# Fitting a minibinder around a lectin's loop tryptophan

A tryptophan sat in a surface loop of the target, a jacalin-type lectin domain-containing protein from Aspergillus. Nearby lay a second tryptophan, two aspartates and several arginines.

Target sequence: MSDPEPIPRPERDLVKNNRVGSRGGNPHEILGKRVVKLAAMKKRFLQNPVNYAITGIEITTDSTTEKYGDWNSGPESTETSQITFGEDERVTEFVIWAWDWVDSIQIKTSKQQWHFGGTGGAARKQDIGTGKLVGFDLSAGYRLDSLGSIFERP

Starting binder: MKTITLKHPNARSITVTAELENGEAIATAEIEKLSGKVLRARLRYEVLSKDDVQLDRIEVPSDDPELVKFQVSAYLRPLAPQVEALVQEILQ

Here is the predicted structure of the unmutated complex.
């Protein structure tokens, strides 16, 4: 008698968006069953006109929390903001503006909208799959150099 | 190879020359500050398609490249769409 050959379990089918921004900094990937919270810090880099760059991002999944980039409060004007996702909350739009760094992030869901950062950069609309956000690819150093969202594939 | 001149309130002139160099898309910027000093940078673009490019890296010839990159970025960020458009033109 022989055991049946195990049926390979499919890998999670994911939509991994290309990172938006430059390839500076150190690369990272964070992935979980779902992203629970995204927090970001922006710092002023230009006074006239006033403008900001996203310098740090903190990502909380079901199993871990990780900070990337620069979260130090300094003499520059700094702000933080966050968005928290309910278990059944689904993203309906995710847009990242960037050029050599990530300028701003916009997220719309079935329940809320969030837009944080400065102005500028080129908009890159993310492929949101089913709308279930599960992780990010990114690179960061003294700024958030690039960011790409990871969603479940339909 | 194409060149454009761009306006910035804090520069005497900004010129950007886009070209293909060994199959890579490069935009070379010369920024003449109001002081008369010139900043130079090479903007290396990744070509995602004929109609879609993305900045990969800014390269500067300096002993303090991070400071110079910040200065260059401050001038060029408001002009990034025009630089991208120039890069897209050379891919046609």
């Amino acid at each position: 008698m022989s055991d049946p050959e195990p049926i390979p379990r499919p890998e999670r089918d994911l939509v991994k968006n290309n990172r938006v921004g430059s390839r500076g900094g150190n690369p990272h990937e964070i992935l979980g069953k779902r992203v629970v919270k995204l927090a970001a810090m922006k710092k002023r880099f230009l006074q006239n006109p006033v403008n900001y760059a996203i310098t740090g991002i903190e990502i909380t999944t079901d199993s871990t929390t990780e900070k990337y980039g620069d979260w130090n409060s300094g003499p520059e004007s700094t702000e933080t903001s966050q968005i928290t996702f309910g278990e059944d909350e689904r993203v309906t739009e995710f847009v990242i503006w960037a050029w050599d760094w990530v300028d701003s992030i916009q997220i719309k869901t079935s329940k809320q909208q969030w837009h944080f950062g400065g102005t500028g950069g080129a908009a890159r609309k993310q492929d949101i799959g089913t709308g279930k956000l599960v992780g990010f690819d990114l690179s960061a150093g003294y700024r958030l150099d690039s960011l790409g969202s990871i969603f479940e594939r339909p | 190879m194409k060149t454009i001149t761009l306006k910035h309130p804090n520069a005497r002139s900004i010129t950007v020359t886009a070209e293909l160099e060994n199959g890579e898309a490069i935009a070379t910027a010369e920024i003449e500050k109001l002081s008369g000093k010139v900043l130079r940078a090479r903007l290396r673009y990744e070509v995602l398609s004929k109609d879609d490019v993305q900045l990969d890296r800014i390269e500067v010839p300096s002993d303090d490249p991070e400071l110079v990159k910040f200065q260059v970025s401050a001038y060029l960020r408001p002009l990034a769409p025009q630089v991208e458009a120039l890069v897209q033109e050379i891919l046609q």

The 92-residue minibinder surrounded this tryptophan, W99, with side chains from strands 4 and 5 and helices 1 and 2. Strand 5 also formed hydrogen bonds with target R19, G21, R23 and R124. Every structure and binding effect described here was computed, not measured. Each mutant was made from, and compared with, the best design so far, called the working design.

## 1. H8N/Q88E

Neither binder H8, in a loop, nor Q88, in helix 2, had a consistent contact with the target. The mutant was predicted to bind far worse. It could not be placed reliably on the target, and the original contacts offered no explanation.

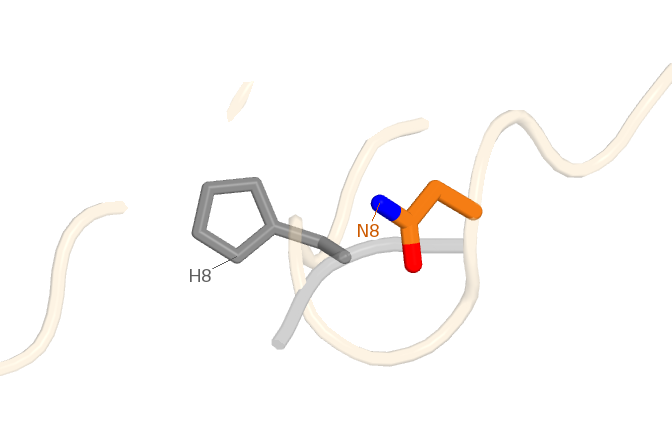
H8N overlaid on the earlier pose, with the old side chain gray and the new one orange; target residues, blue elsewhere, are too distant to appear. Each close-up shows one of several predicted models, with close polar atoms joined by dashes; the text counts only contacts that most of the models share.

## 2. L79F/A80I

Binder A80, in helix 2, rested against target W99, while the adjacent loop residue L79 had no regular partner. Predicted affinity was higher, and this mutant became the working design. I80 reached target G121 as well as W99, F79 stayed out of contact, and binder R77 gained a hydrogen bond to the target's W101 backbone. Isoleucine may have filled space left by alanine, although neither mutation was tested alone.

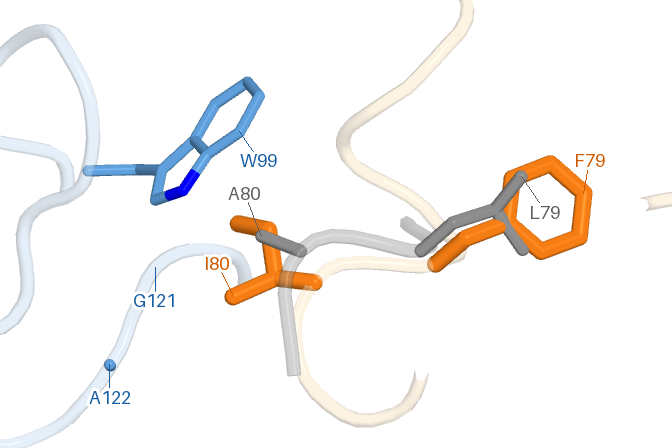
L79F/A80I with target W99, G121 and A122.

## 3. E46I/R77D

On binder strand 4, E46 formed a salt bridge with target R23. R77, in helix 1, paired with target D100 and D103, lay against F45, W99 and W101, and hydrogen-bonded to the W101 backbone. The predicted effect was strongly negative, and no dependable complex emerged. An aspartate facing two others would probably be repelled, and isoleucine could not replace the E46 charge.

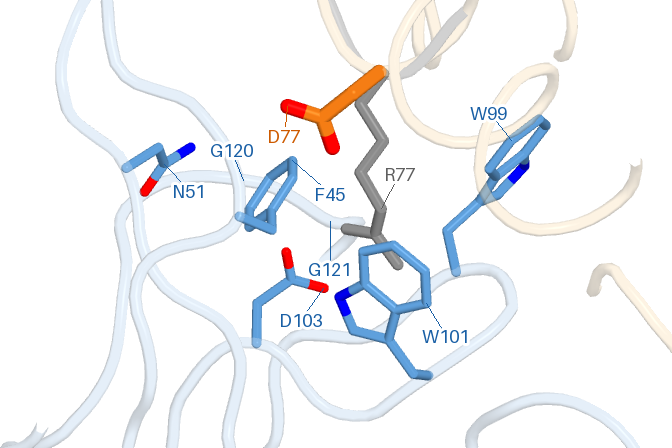
R77D overlaid on the earlier pose, near target F45, W99, W101 and D103.

## 4. L76T/I80L

Binder L76, in helix 1, and I80, in helix 2, both touched target W99, with I80 also reaching G121. This pair was predicted to bind much worse, and its placement was uncertain. A smaller, polar threonine and a differently branched leucine could each have loosened the fit around the tryptophan.

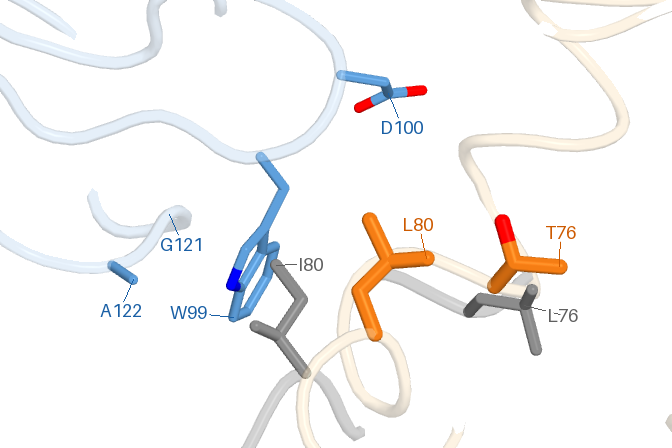
L76T/I80L with target W99, D100, G121 and A122.

## 5. P61D

P61 lay in a binder loop and made no lasting target contact. The predicted effect was positive, so P61D joined the working design. The aspartate found no partner either, while binder I58 lost its contact with target W99 and binder R77 lost its hydrogen bond to the W101 backbone. These changes did not explain the gain.

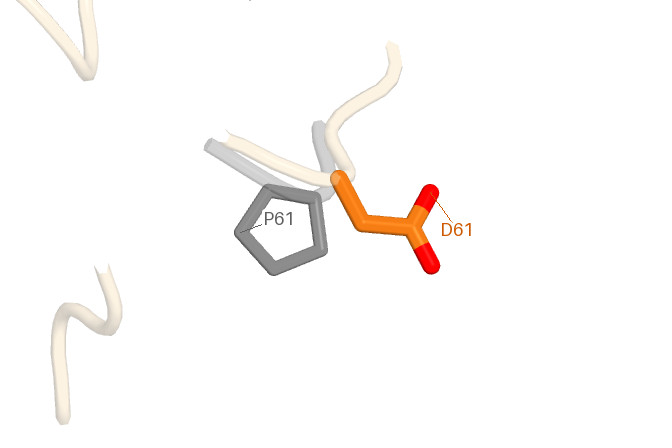
P61D, with no target residue near enough to show.

## 6. Q54A/S73L

From binder strand 5, Q54 hydrogen-bonded to the target's R19 backbone and touched V20 and R124. S73, in helix 1, hydrogen-bonded to target D100 and leaned on W101. Predicted affinity was far lower, with no trustworthy binding arrangement. Neither new side chain can form hydrogen bonds, so the loss of either polar contact may have mattered.

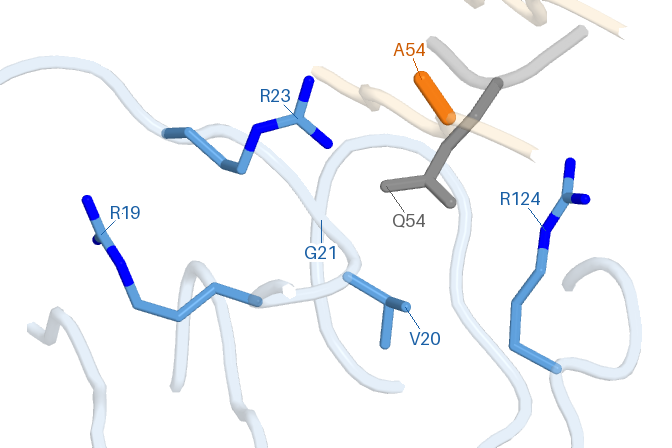
Q54A overlaid on the earlier pose, near target R19, V20, G21, R23 and R124.

## 7. Q54Y/I80F

Aromatic rings replaced binder Q54, which contacted target R19, V20 and R124, and binder I80, which contacted W99 and G121. The mutant was predicted to bind much worse. Y54 only grazed R19 and R124, F80 kept W99 but lost G121, and binder F70 lost target F45. One or both rings may have been too bulky for their positions.

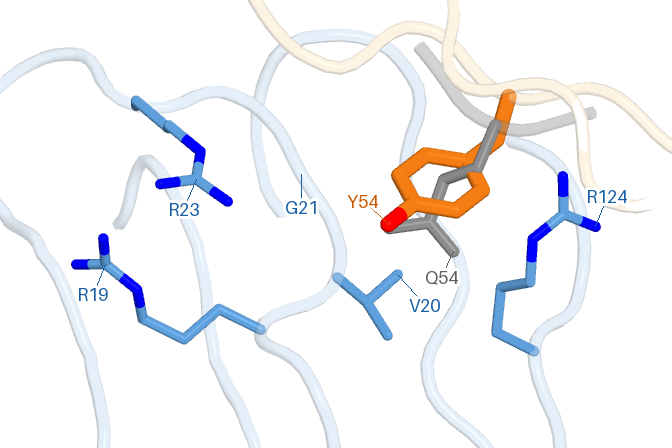
Q54Y with target R19, V20, G21, R23 and R124.

## 8. E46D/R77K

Both mutations preserved charge, at binder E46, paired with target R23, and binder R77, paired with D100 and D103 amid aromatic rings. The predicted effect was large and negative. All these salt bridges survived, and new contacts appeared, including one between binder E66 and target R143. However, K77 lacked the contact with target F45, and binder Q54 slipped off target R124. Side-chain reach and shape may have mattered beyond charge, though the contacts explained the drop poorly.

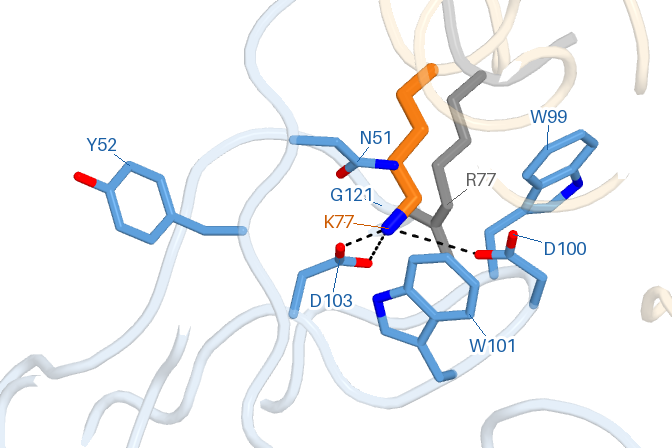
R77K with target W99, D100, W101 and D103.

## 9. F70L

Binder F70, in helix 1, nestled against target F45, W101 and R143. With leucine there, predicted affinity was much lower. The complex could not be modelled with confidence, suggesting that this version of the binder depended on the ring's broad contact surface.

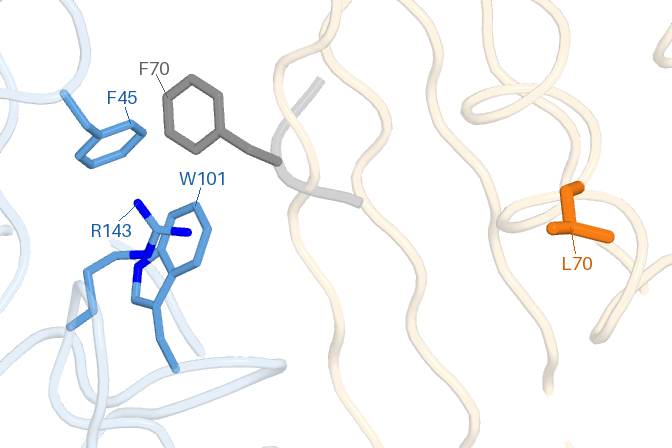
F70L overlaid on the earlier pose, near target F45, W101 and R143.

## 10. L55F/F70L

Binder L55, on strand 5, touched target W99 and D100, and binder F70 still met F45, W101 and R143. The double mutant was predicted to bind better, and both mutations entered the working design. F55 kept the same partners, while L70 retained only W101. Binder I58 regained target W99, and binder R77 lost F45.

Comparison with F70L alone pointed to L55F as the source of the recovery. A larger, flat side chain beside W99 plausibly seated strand 5 well enough to offset the smaller one at position 70.

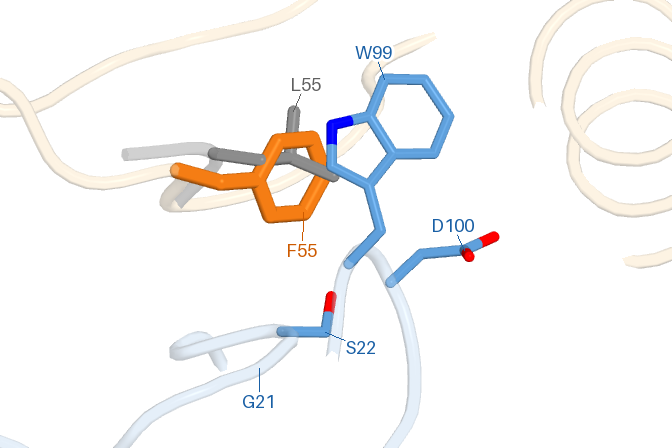
L55F with target G21, S22, W99 and D100.

## 11. E46W/Q54E

Binder E46 paired with target R23, while binder Q54 bonded to the R19 backbone and lay against R124. The predicted effect was sharply negative, leaving the binding geometry unresolved. Tryptophan removed a charge and glutamate removed an amide hydrogen-bond donor; either could have been responsible.

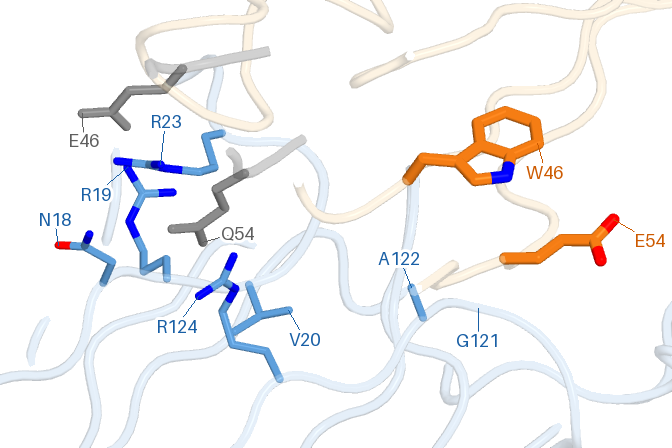
E46W/Q54E overlaid on the earlier pose, near target R19, R23 and R124.

## 12. L43A/E84D

L43, on binder strand 4, sat against target W99, whereas E84, in helix 2, only brushed target W99 and A122. Shortening both gave far lower predicted affinity and no reliable placement. Alanine probably left a gap beside the tryptophan, though E84D may also have contributed.

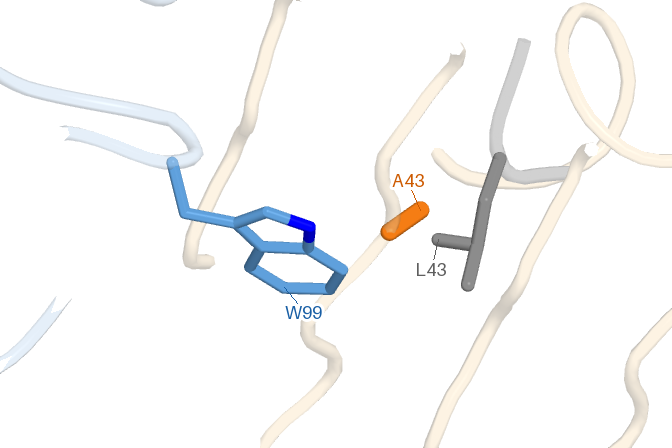
L43A overlaid on the earlier pose, beside target W99.

## 13. R57L

Binder R57, on strand 5, made only glancing contact with target S22. The leucine mutant was predicted to bind far worse. L57 had no consistent partner, and binder D52, V53 and Q54 all lost their contacts with target R124, which paired with binder E84 instead. The mutation may have shifted the strand, with consequences several residues away.

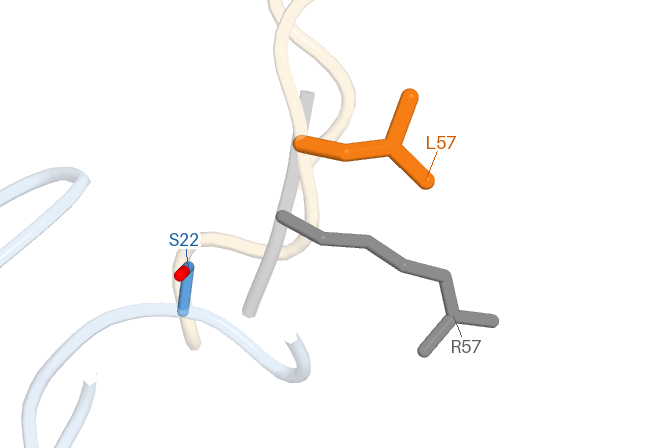
R57L with target S22.

## 14. R77L

Binder R77 lay against target W99 and W101 while forming salt bridges with D100 and D103. Predicted affinity was much lower with leucine, and the model settled on no convincing complex. Leucine offered a nonpolar surface for the rings but nothing for the aspartates, which likely needed a positive partner.

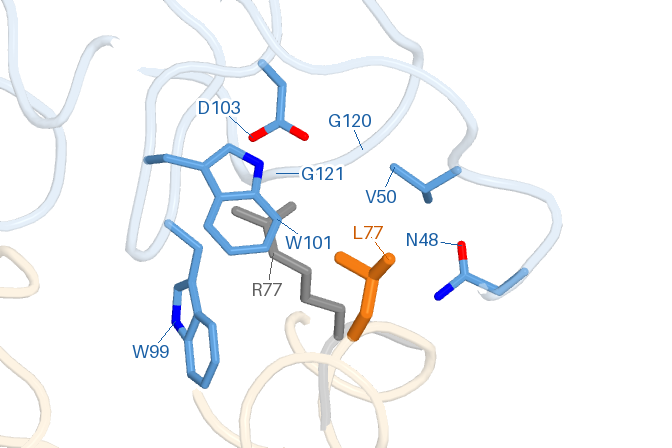
R77L overlaid on the earlier pose, near target W99, W101 and D103.

## 15. F55Y/L76F

Binder F55 and L76 both bordered target W99, and F55 also touched D100. Enlarging both had a strongly negative predicted effect. With the binder's position uncertain, crowding by the new ring at 76 and burial of the tyrosine hydroxyl both remained possible causes.

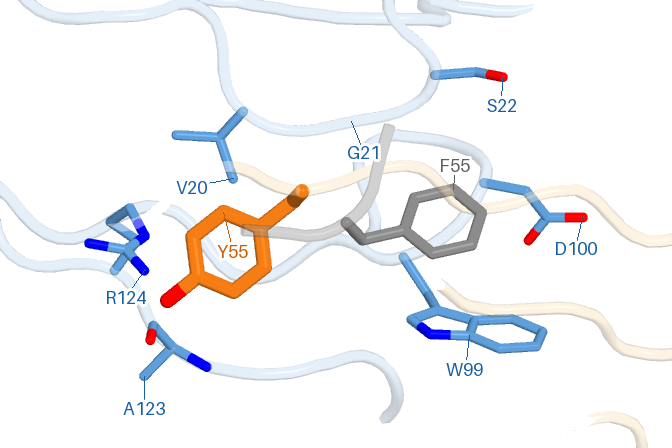
F55Y overlaid on the earlier pose, near target G21, S22, W99 and D100.

## 16. Q54K/F55L

On binder strand 5, Q54 contacted target R19 and R124, and its neighbour F55 contacted target W99 and D100. The mutant was predicted to bind much worse and had no well-defined pose. Lysine may have been repelled by the target's arginines. Restoring L55 also recreated the L55 and L70 combination that fared poorly in mutant 9.

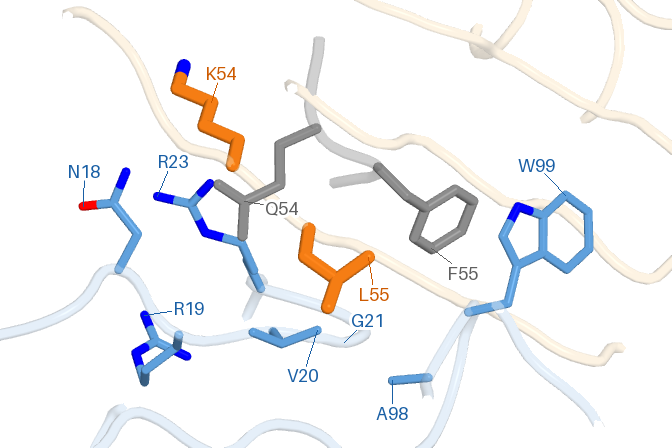
Q54K/F55L overlaid on the earlier pose, near target R19, R23 and W99.

## 17. D52K

Binder D52, on strand 5, formed a salt bridge with target R124. Reversing its charge made predicted affinity far lower. K52 found no partner, and R124 lost both its hydrogen bond with the binder's V53 backbone and its contact with Q54, turning to binder E84 as in mutant 13. The aspartate probably helped hold R124 along the strand.

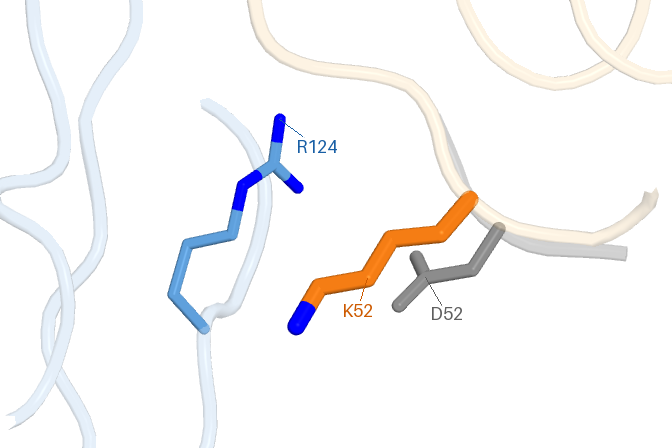
D52K with target R124.

## 18. D52S/Q54E

Binder D52 and Q54 both engaged target R124, with Q54 also bonding to the R19 backbone. The predicted effect was strongly negative. S52 made no stable contact, binder V53 lost its bond to R124, and E54 switched to a salt bridge with target R23. Binder R77 regained contacts with target F45 and the W101 backbone, but these apparently could not compensate for the disruption along strand 5.

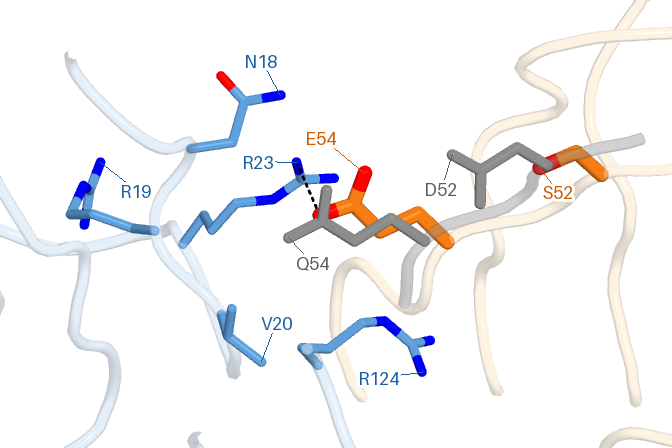
D52S/Q54E with target N18, R19, V20, R23 and R124.

## The final design and what the target favors

The best design was mutant 10, carrying L55F/P61D/F70L/L79F/A80I. It was predicted to bind far better than the starting binder, and its interface was modelled with confidence.

Final binder: MKTITLKHPNARSITVTAELENGEAIATAEIEKLSGKVLRARLRYEVLSKDDVQFDRIEVDSDDPELVKLQVSAYLRPFIPQVEALVQEILQ

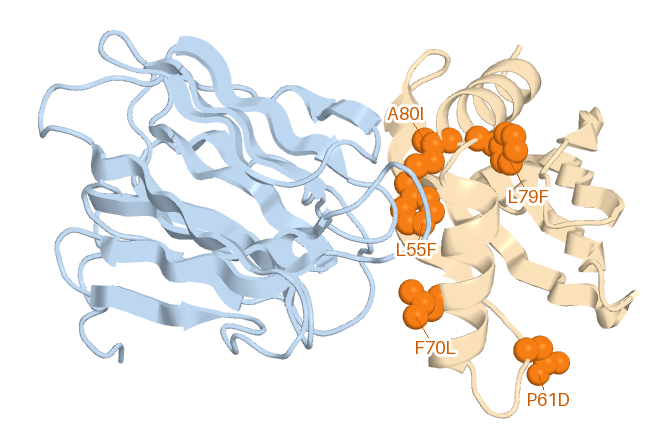
The final complex, with the target pale blue, the binder pale orange and side chains that differ from the start as orange spheres.

The predictions favored a close nonpolar fit around target W99, supplied by binder L43, F55, I58, L76 and I80, with a hydrogen bond from Y45. Phenylalanine at 55 had the clearest support, and L70 was tolerated only alongside it. I80 arrived together with F79, so its own share remained uncertain, while D61 helped without contacting the target.

They also favored specific polar partners. Binder position 77 did best with arginine, which met both target tryptophans and both aspartates, assisted by a small hydrogen-bonding serine at 73. Acidic residues at 46 and 52 faced target R23 and R124, a neutral amide at 54 reached the R19 backbone, and binder V53 and D56 added backbone hydrogen bonds.

Mutants that removed or reversed these charges, replaced Q54 or R57, or further reshaped the pocket around W99 all had much lower predicted affinity, though many carried two mutations. The predictions therefore favored preserving both the fit around target W99 and the hold of strand 5 on target R124, even over gaining new salt bridges elsewhere.